The target is large ribosomal subunit protein bL9 from Chlorobium phaeobacteroides.

Target sequence: MKVILRKDVAALGDAGEVVAVKNGYANNYLIPQGMAIRATEGTLKALETERKQQVKKVEMLRKTARELAAKIEQMTLKVFAKAGESGKLFGTVTSGDIADALKAQGIEIDRRKITLEAPVKTLGKYEADAKVFSDVAVKISFEVEAEGSEA

Starting minibinder sequence: GPSLEDAARAAALMAEAEAAMKELKREGKSEEEFQIVVAEFFDKIGDMPEAEQPRLNSFLRKLIRELQQ

This is the structural model for those sequences.
Amino acid sequence: MKVILRKDVAALGDAGEVVAVKNGYANNYLIPQGMAIRATEGTLKALETERKQQVKKVEMLRKTARELAAKIEQMTLKVFAKAGESGKLFGTVTSGDIADALKAQGIEIDRRKITLEAPVKTLGKYEADAKVFSDVAVKISFEVEAEGSEA
Amino acid sequence: GPSLEDAARAAALMAEAEAAMKELKREGKSEEEFQIVVAEFFDKIGDMPEAEQPRLNSFLRKLIRELQQ
Repeated sequence: MKVILRKDVAALGDAGEVVAVKNGYANNYLIPQGMAIRATEGTLKALETERKQQVKKVEMLRKTARELAAKIEQMTLKVFAKAGESGKLFGTVTSGDIADALKAQGIEIDRRKITLEAPVKTLGKYEADAKVFSDVAVKISFEVEAEGSEA
Repeated sequence: GPSLEDAARAAALMAEAEAAMKELKREGKSEEEFQIVVAEFFDKIGDMPEAEQPRLNSFLRKLIRELQQ
């Protein structure tokens, strides 16, 4: 019988896929466990409509993410930190600090999507990686400056 | 009688399933390999006496849940 997966199932596929399985496996395990629903004319038509709307949503999100990535690529972000006279920081710059600096520029990115290659321990210029969307990544060029360079 | 023979067949299937699934987990087999075996045992229930099928289904679901804990 054909079923629509509601969860990722090893050996079968990902959530939302239509797969053919043996009747016992579907009726006695997949369906009762909430892992699949029976593929009927009605459920297949509803799935097709949902897929079409999701494709449009994903395309718009991807377009927005590319525009944001282009904006980030063209900037050098300033990050302020406390440092000693040697230029050593009293701590480190984290992905959270980068996210906060981006937010001050009107750009919101989840700090968990920002990755640093190495710990930032001194003043200077660095790069971080940001995953703006599933297939949209960008490098963030940032410069760590001493806190109080203005005040 | 026939109900005793049916119960014996059901018990044998339960023992076979438990042994097979526990061995797969002990050997560290992938979830994919585990699900293939799960599908085989749920299909085998269809060949069992109808009176035993609800108990067999309940047993297999419980076994799988415990092994995936």

All structures and outcomes described here are computational predictions, evaluated at the binding interface, and none has been measured.

The first variant carries E32->D and E40->K in binder helix 2. Neither glutamate has assignable contacts, because the starting design cannot be placed reliably on the target. The variant ranks about the same and is not kept. Shortening one acidic side chain and reversing the charge of another leaves the placement unresolved.

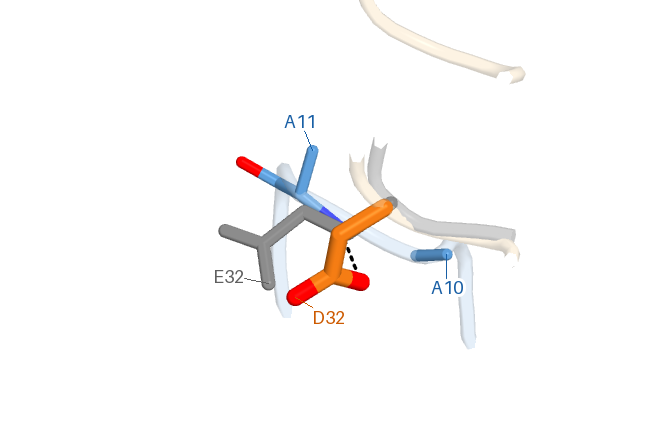
Binder mutation E32->D near target A10 and A11, with the old side chain in gray, the new one in orange and target residues in blue. Here and below, any dashes link polar atoms that lie close in one sampled model; the discussion ignores those that don't recur across predictions.

A7->K in helix 1 is paired with L67->F in helix 3, again with no defined contacts to start from. This variant ranks lower than the starting design. It too lacks a dependable pose, so contacts cannot explain the difference.

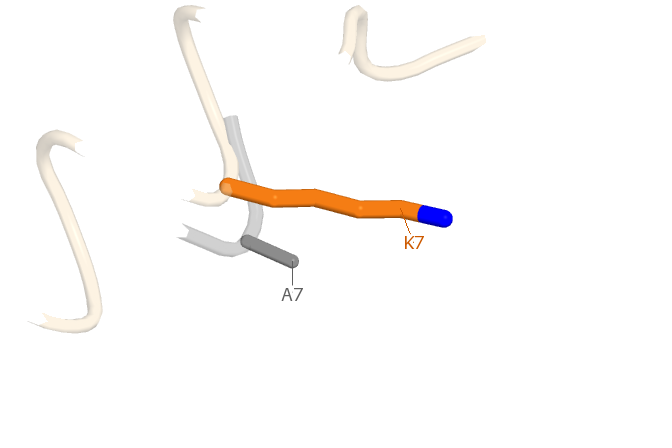
Binder mutation A7->K, with no target residue near enough to draw.

The next variant introduces L24->I in helix 1, V38->I and D43->N in helix 2, and Q68->R in helix 3, all at positions without established partners. Computed binding goes up sharply, and all four mutations enter the baseline, the best design so far. The binder now has a defined pose: its I38 rests against target Y29, while its N43 lies against target K22 and Y25 and hydrogen bonds to the backbone of G24 and Y25. Binder I24 and R68 make no consistent contact, which points to the helix 2 pair, although neither mutation is isolated. Isoleucine plausibly reaches the tyrosine ring better than valine, and asparagine offers a hydrogen bond donor that aspartate lacks.

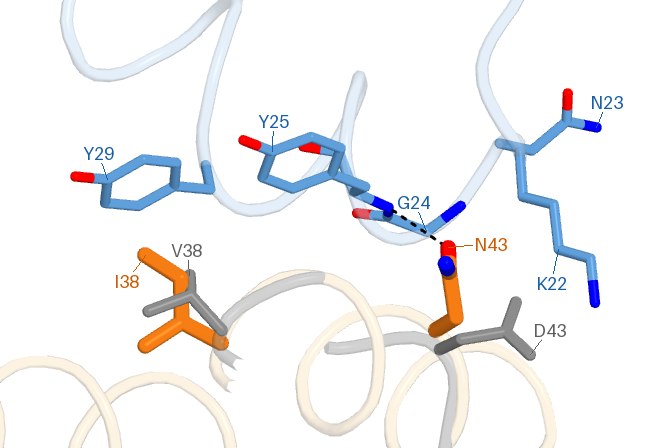
Binder mutations D43->N and V38->I with target K22, N23, G24, Y25 and Y29.

On this baseline, E32->Y replaces a helix 2 residue that touches target A11, and I45->D replaces one in the same helix with no regular partner. The modelled interface deteriorates severely, and the pose becomes uncertain. Tyrosine may be too bulky beside the target loop, or aspartate, a poor helix former, may unsettle helix 2 where a hydrophobic residue stood.

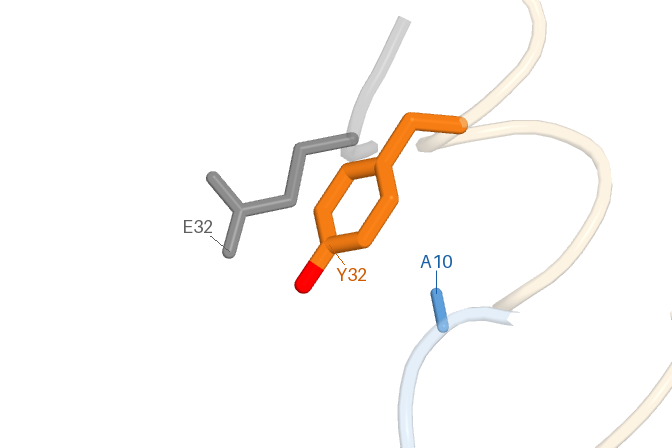
Binder mutation E32->Y with target A10, the earlier binder superimposed on the variant's pose.

E32->D is now combined with L67->V. Binder E32 contacts target A11, whereas L67 stays off the interface. The pair is expected to enhance affinity slightly and is carried forward. D32 keeps the contact with target A11 and adds a hydrogen bond to its backbone, and the backbone of binder F42 gains one to target N28. Since V67 has no steady partner, the shorter acid is the likelier contributor. Its lack of benefit in the first variant may reflect the absence of a settled pose there.

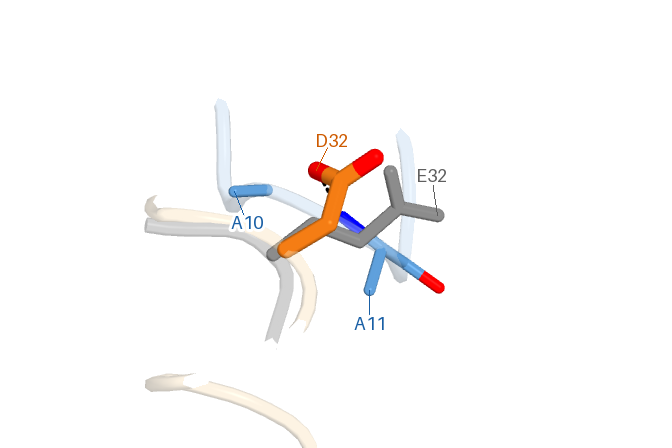
Binder mutation E32->D beside target A10 and A11.

A7->R in helix 1 and F59->L in helix 3 alter two residues that do not engage the target. Computed binding is essentially unchanged, and the baseline stands. Neither new side chain finds a lasting partner. The backbone hydrogen bond from binder F42 to target N28 disappears, suggesting that it contributes little.

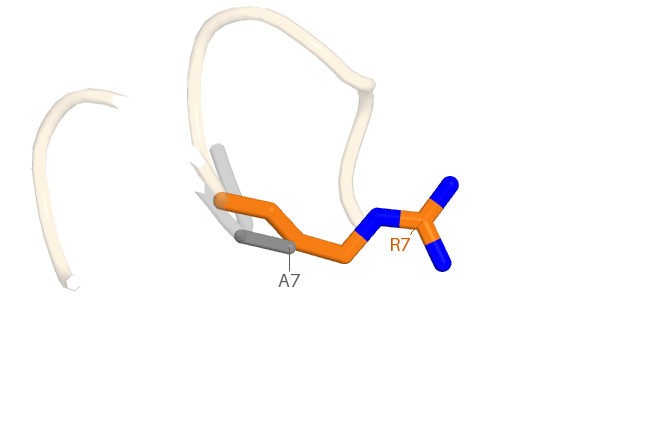
Binder mutation A7->R, with no target residue in drawing range.

Another variant combines E5->S, M14->A and E23->R in helix 1 with K29->A in the following loop, none at a site of persistent target contact. The set is predicted to be tolerated, without gain, and is not adopted. The replacements also stay off the interface. Elsewhere, binder Q35 picks up target Y25 while binder E31 loses target A10, changes that may offset each other.

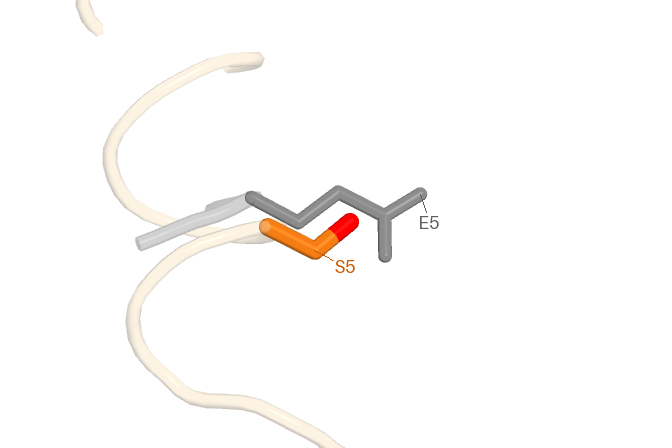
Binder mutation E5->S, with no target residue close enough to show.

M14->A and K29->A recur alongside E18->T in helix 1 and F34->L in helix 2. None of the original residues holds a target contact. The variant ranks lower than the baseline. The new residues make no stable contacts either, and an added contact between binder D32 and target A10 does not explain the decline. Because the two alanines were tolerated in the preceding set, E18->T or F34->L is more suspect, perhaps through weaker helix formation or internal packing.

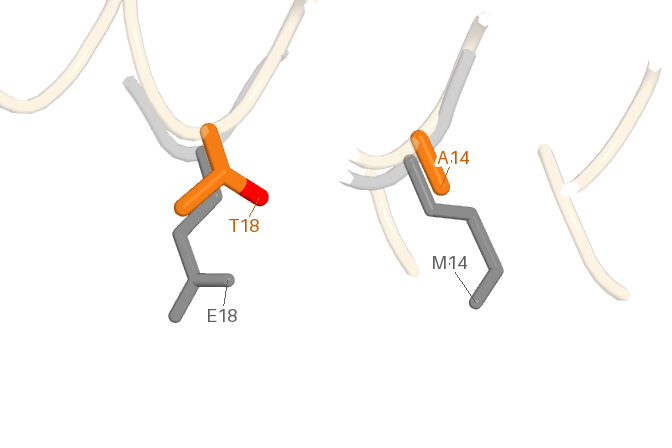
Binder mutations M14->A and E18->T, with no target residue near enough to appear.

Four reversions follow: D32->E, I38->V, N43->D and R68->Q. In the baseline, D32 hydrogen bonds to target A11, I38 meets target Y29, N43 engages target K22, G24 and Y25, and R68 grazes target Y29. Computed binding goes down steeply, and the binder no longer has a reliable placement. The remaining I24 and V67 are evidently insufficient, consistent with I38, N43 or both helping to establish the pose.

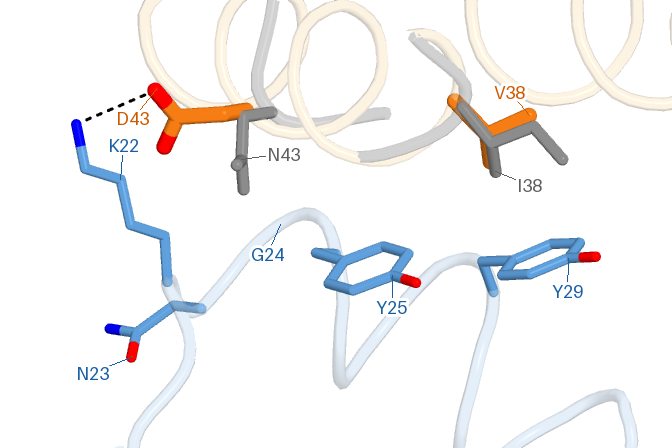
Binder mutations N43->D and I38->V with target K22, N23, G24, Y25 and Y29.

N43->W and G46->L enlarge two helix 2 residues, the first hydrogen bonded to the backbone of target G24 and Y25, the second just brushing target N28. The combination is predicted to be highly damaging, and no trustworthy pose remains. Tryptophan probably cannot reproduce the compact amide's hydrogen bonds, and leucine may crowd a spot where glycine allows a close approach.

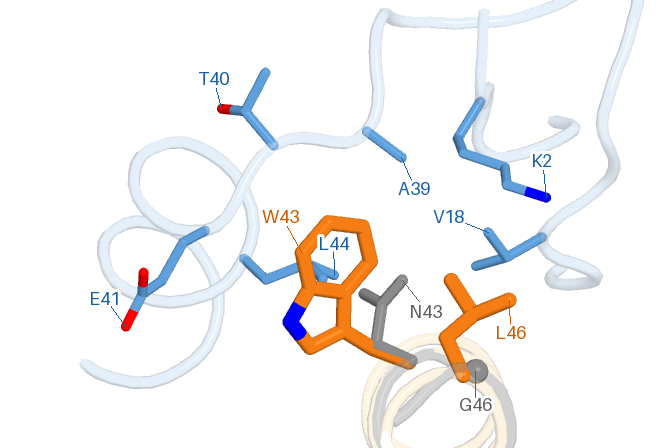
Binder mutations N43->W and G46->L with target K2, V18, A39, T40, E41 and L44, the earlier binder overlaid on the variant's pose.

The next set comprises E31->V, I38->E and F42->H in helix 2 and N57->Y in helix 3. Binder E31 touches target A10, I38 and F42 both lie against target Y29, and N57 and the F42 backbone hydrogen bond to target N28. This variant ranks far lower, with too uncertain a pose to assign contacts. Placing charged or polar groups against the tyrosine ring is a likely cost, as is replacing the small amide beside target N28, but their shares cannot be separated.

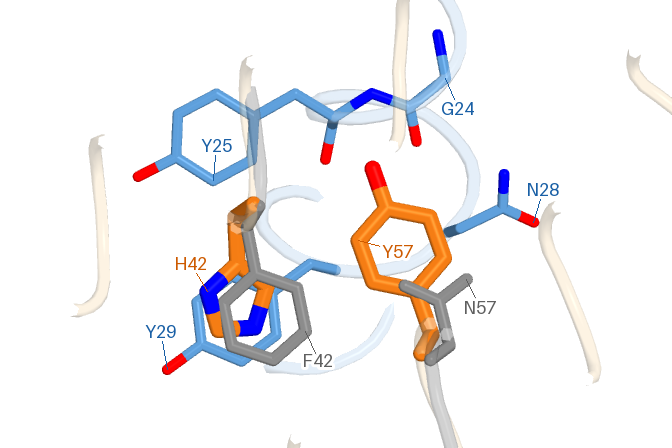
Binder mutations F42->H and N57->Y with target G24, Y25, N28 and Y29, the earlier binder superimposed on the variant's pose.

D32->L removes the acid that hydrogen bonds to target A11, while I64->K changes a helix 3 residue that sits against target Y29. Together they are expected to reduce affinity greatly, and the binder's position becomes ill defined. Either could be responsible: a leucine side chain cannot hydrogen bond, and lysine brings a charge into the hydrophobic group around the tyrosine.

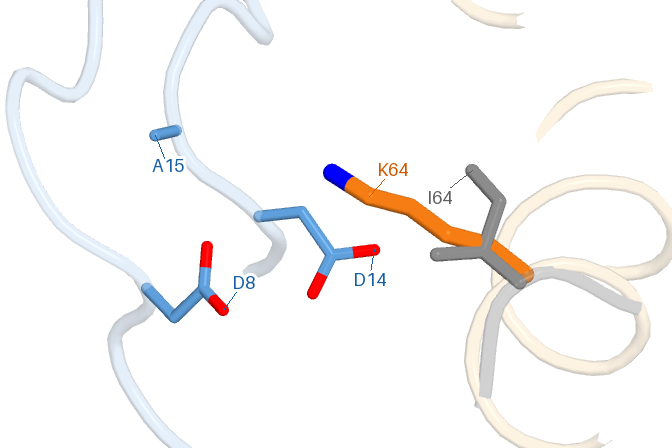
Binder mutation I64->K with target D8, D14 and A15, the earlier binder overlaid on the variant's pose.

N43->E and R68->Q replace, respectively, the amide bonded to the backbone of target G24 and Y25 and a marginal contact with target Y29. The modelled interface deteriorates markedly, leaving no dependable pose. Like aspartate, glutamate carries a negative charge and lacks a side-chain donor, so position 43 is the more plausible cause. However, R68->Q accompanies both acidic replacements and cannot be excluded.

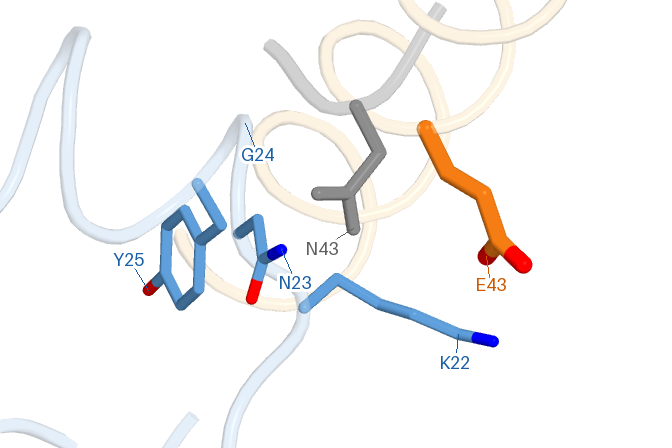
Binder mutation N43->E with target K22, N23, G24 and Y25.

I36->E and F42->Q in helix 2 are tested with I64->V and R68->L in helix 3. Binder I36 contacts target A11, F42 contacts target N28 and Y29, and I64 and, faintly, R68 also reach that tyrosine. Computed binding goes down by a wide margin, and the new contacts cannot be established. The likely reason is loss of nonpolar surface against both the target's alanine loop and its Y29.

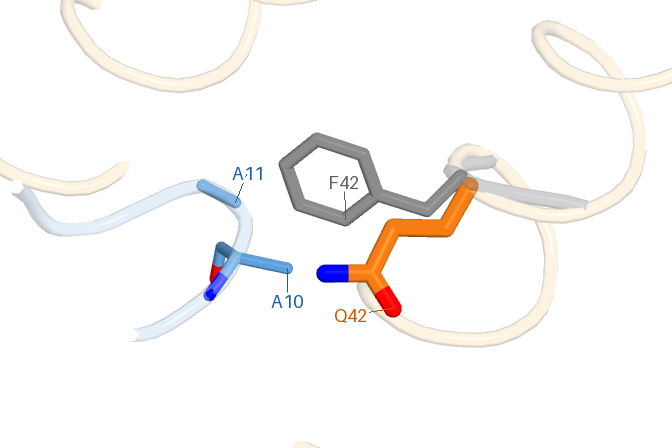
Binder mutation F42->Q with target A10 and A11, the earlier binder superimposed on the variant's pose.

A7->R and F59->L return together with E50->D and R61->V in helix 3. Of the original residues, only R61 engages the target, through a hydrogen bond to the backbone of N28. The set is predicted to be advantageous, and all four mutations are retained. V61 now packs against target N28, while the other three remain off the interface. Helix 2 contacts also shift: binder Q35 hydrogen bonds to target Y29, and binder D32 and I36 gain target A10, while E31 loses target A10 and D32 gives up target A11, including the hydrogen bond. A7->R and F59->L made no difference as a pair, so R61->V is the leading explanation, perhaps because the compact side chain lets the helices settle differently. A contribution from E50->D remains possible.

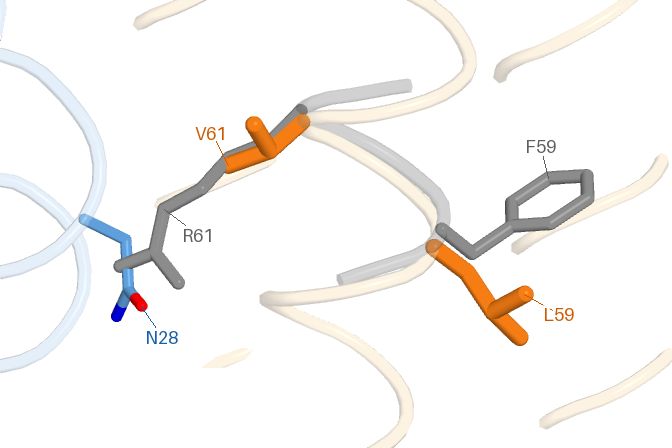
Binder mutations R61->V and F59->L with target N28, the earlier binder overlaid on the variant's pose.

This variant is the best overall and ranks far higher than the starting design, although its interface is predicted with only moderate confidence. It carries A7->R, L24->I, E32->D, V38->I, D43->N, E50->D, F59->L, R61->V, L67->V and Q68->R.

Final sequence: GPSLEDRARAAALMAEAEAAMKEIKREGKSEDEFQIVIAEFFNKIGDMPDAEQPRLNSLLVKLIREVRQ

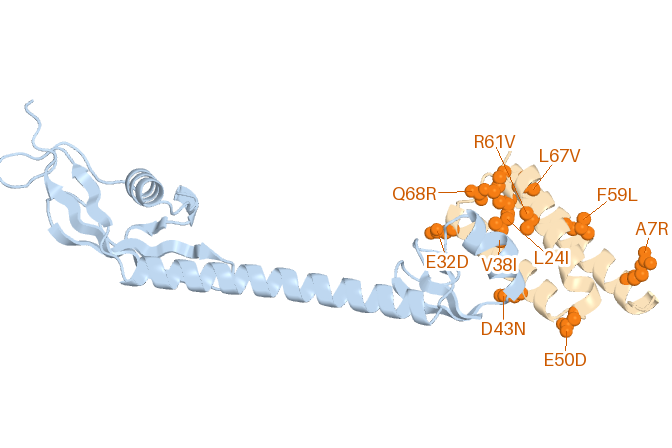
The final complex, with the target in pale blue, the binder in pale orange and side chains that differ from the start as orange spheres.

The predictions favor a binder whose helices 2 and 3 cover the target's helical patch of G24, Y25, N28 and Y29. Hydrophobic binder residues I38, F42 and I64 gather around target Y29, and binder Q35 hydrogen bonds to it. F42 also covers target G24 and Y25, with the small binder A39 against Y25. Target N28 is met by compact side chains, binder N57 and V61. At the edges, binder I36 lies against target A10 and A11, the short acid D32 touches target A10, and binder D47 forms a salt bridge with target K22. Asparagine is favored at binder position 43: it hydrogen bonds to the target backbone in earlier baselines and is present in every reliably placed design, although it is not among the contacts of the final model.

The predictions disfavor acidic or bulky residues at binder position 43, large hydrophobic residues at 32, and polar, charged or smaller replacements within the hydrophobic set at 36, 38, 42 and 64. Each of these preferences is inferred from combined mutations. Positions away from the target are often more permissive, but changes to hydrophobic residues that may support helix 2, such as binder F34 and I45, warrant caution.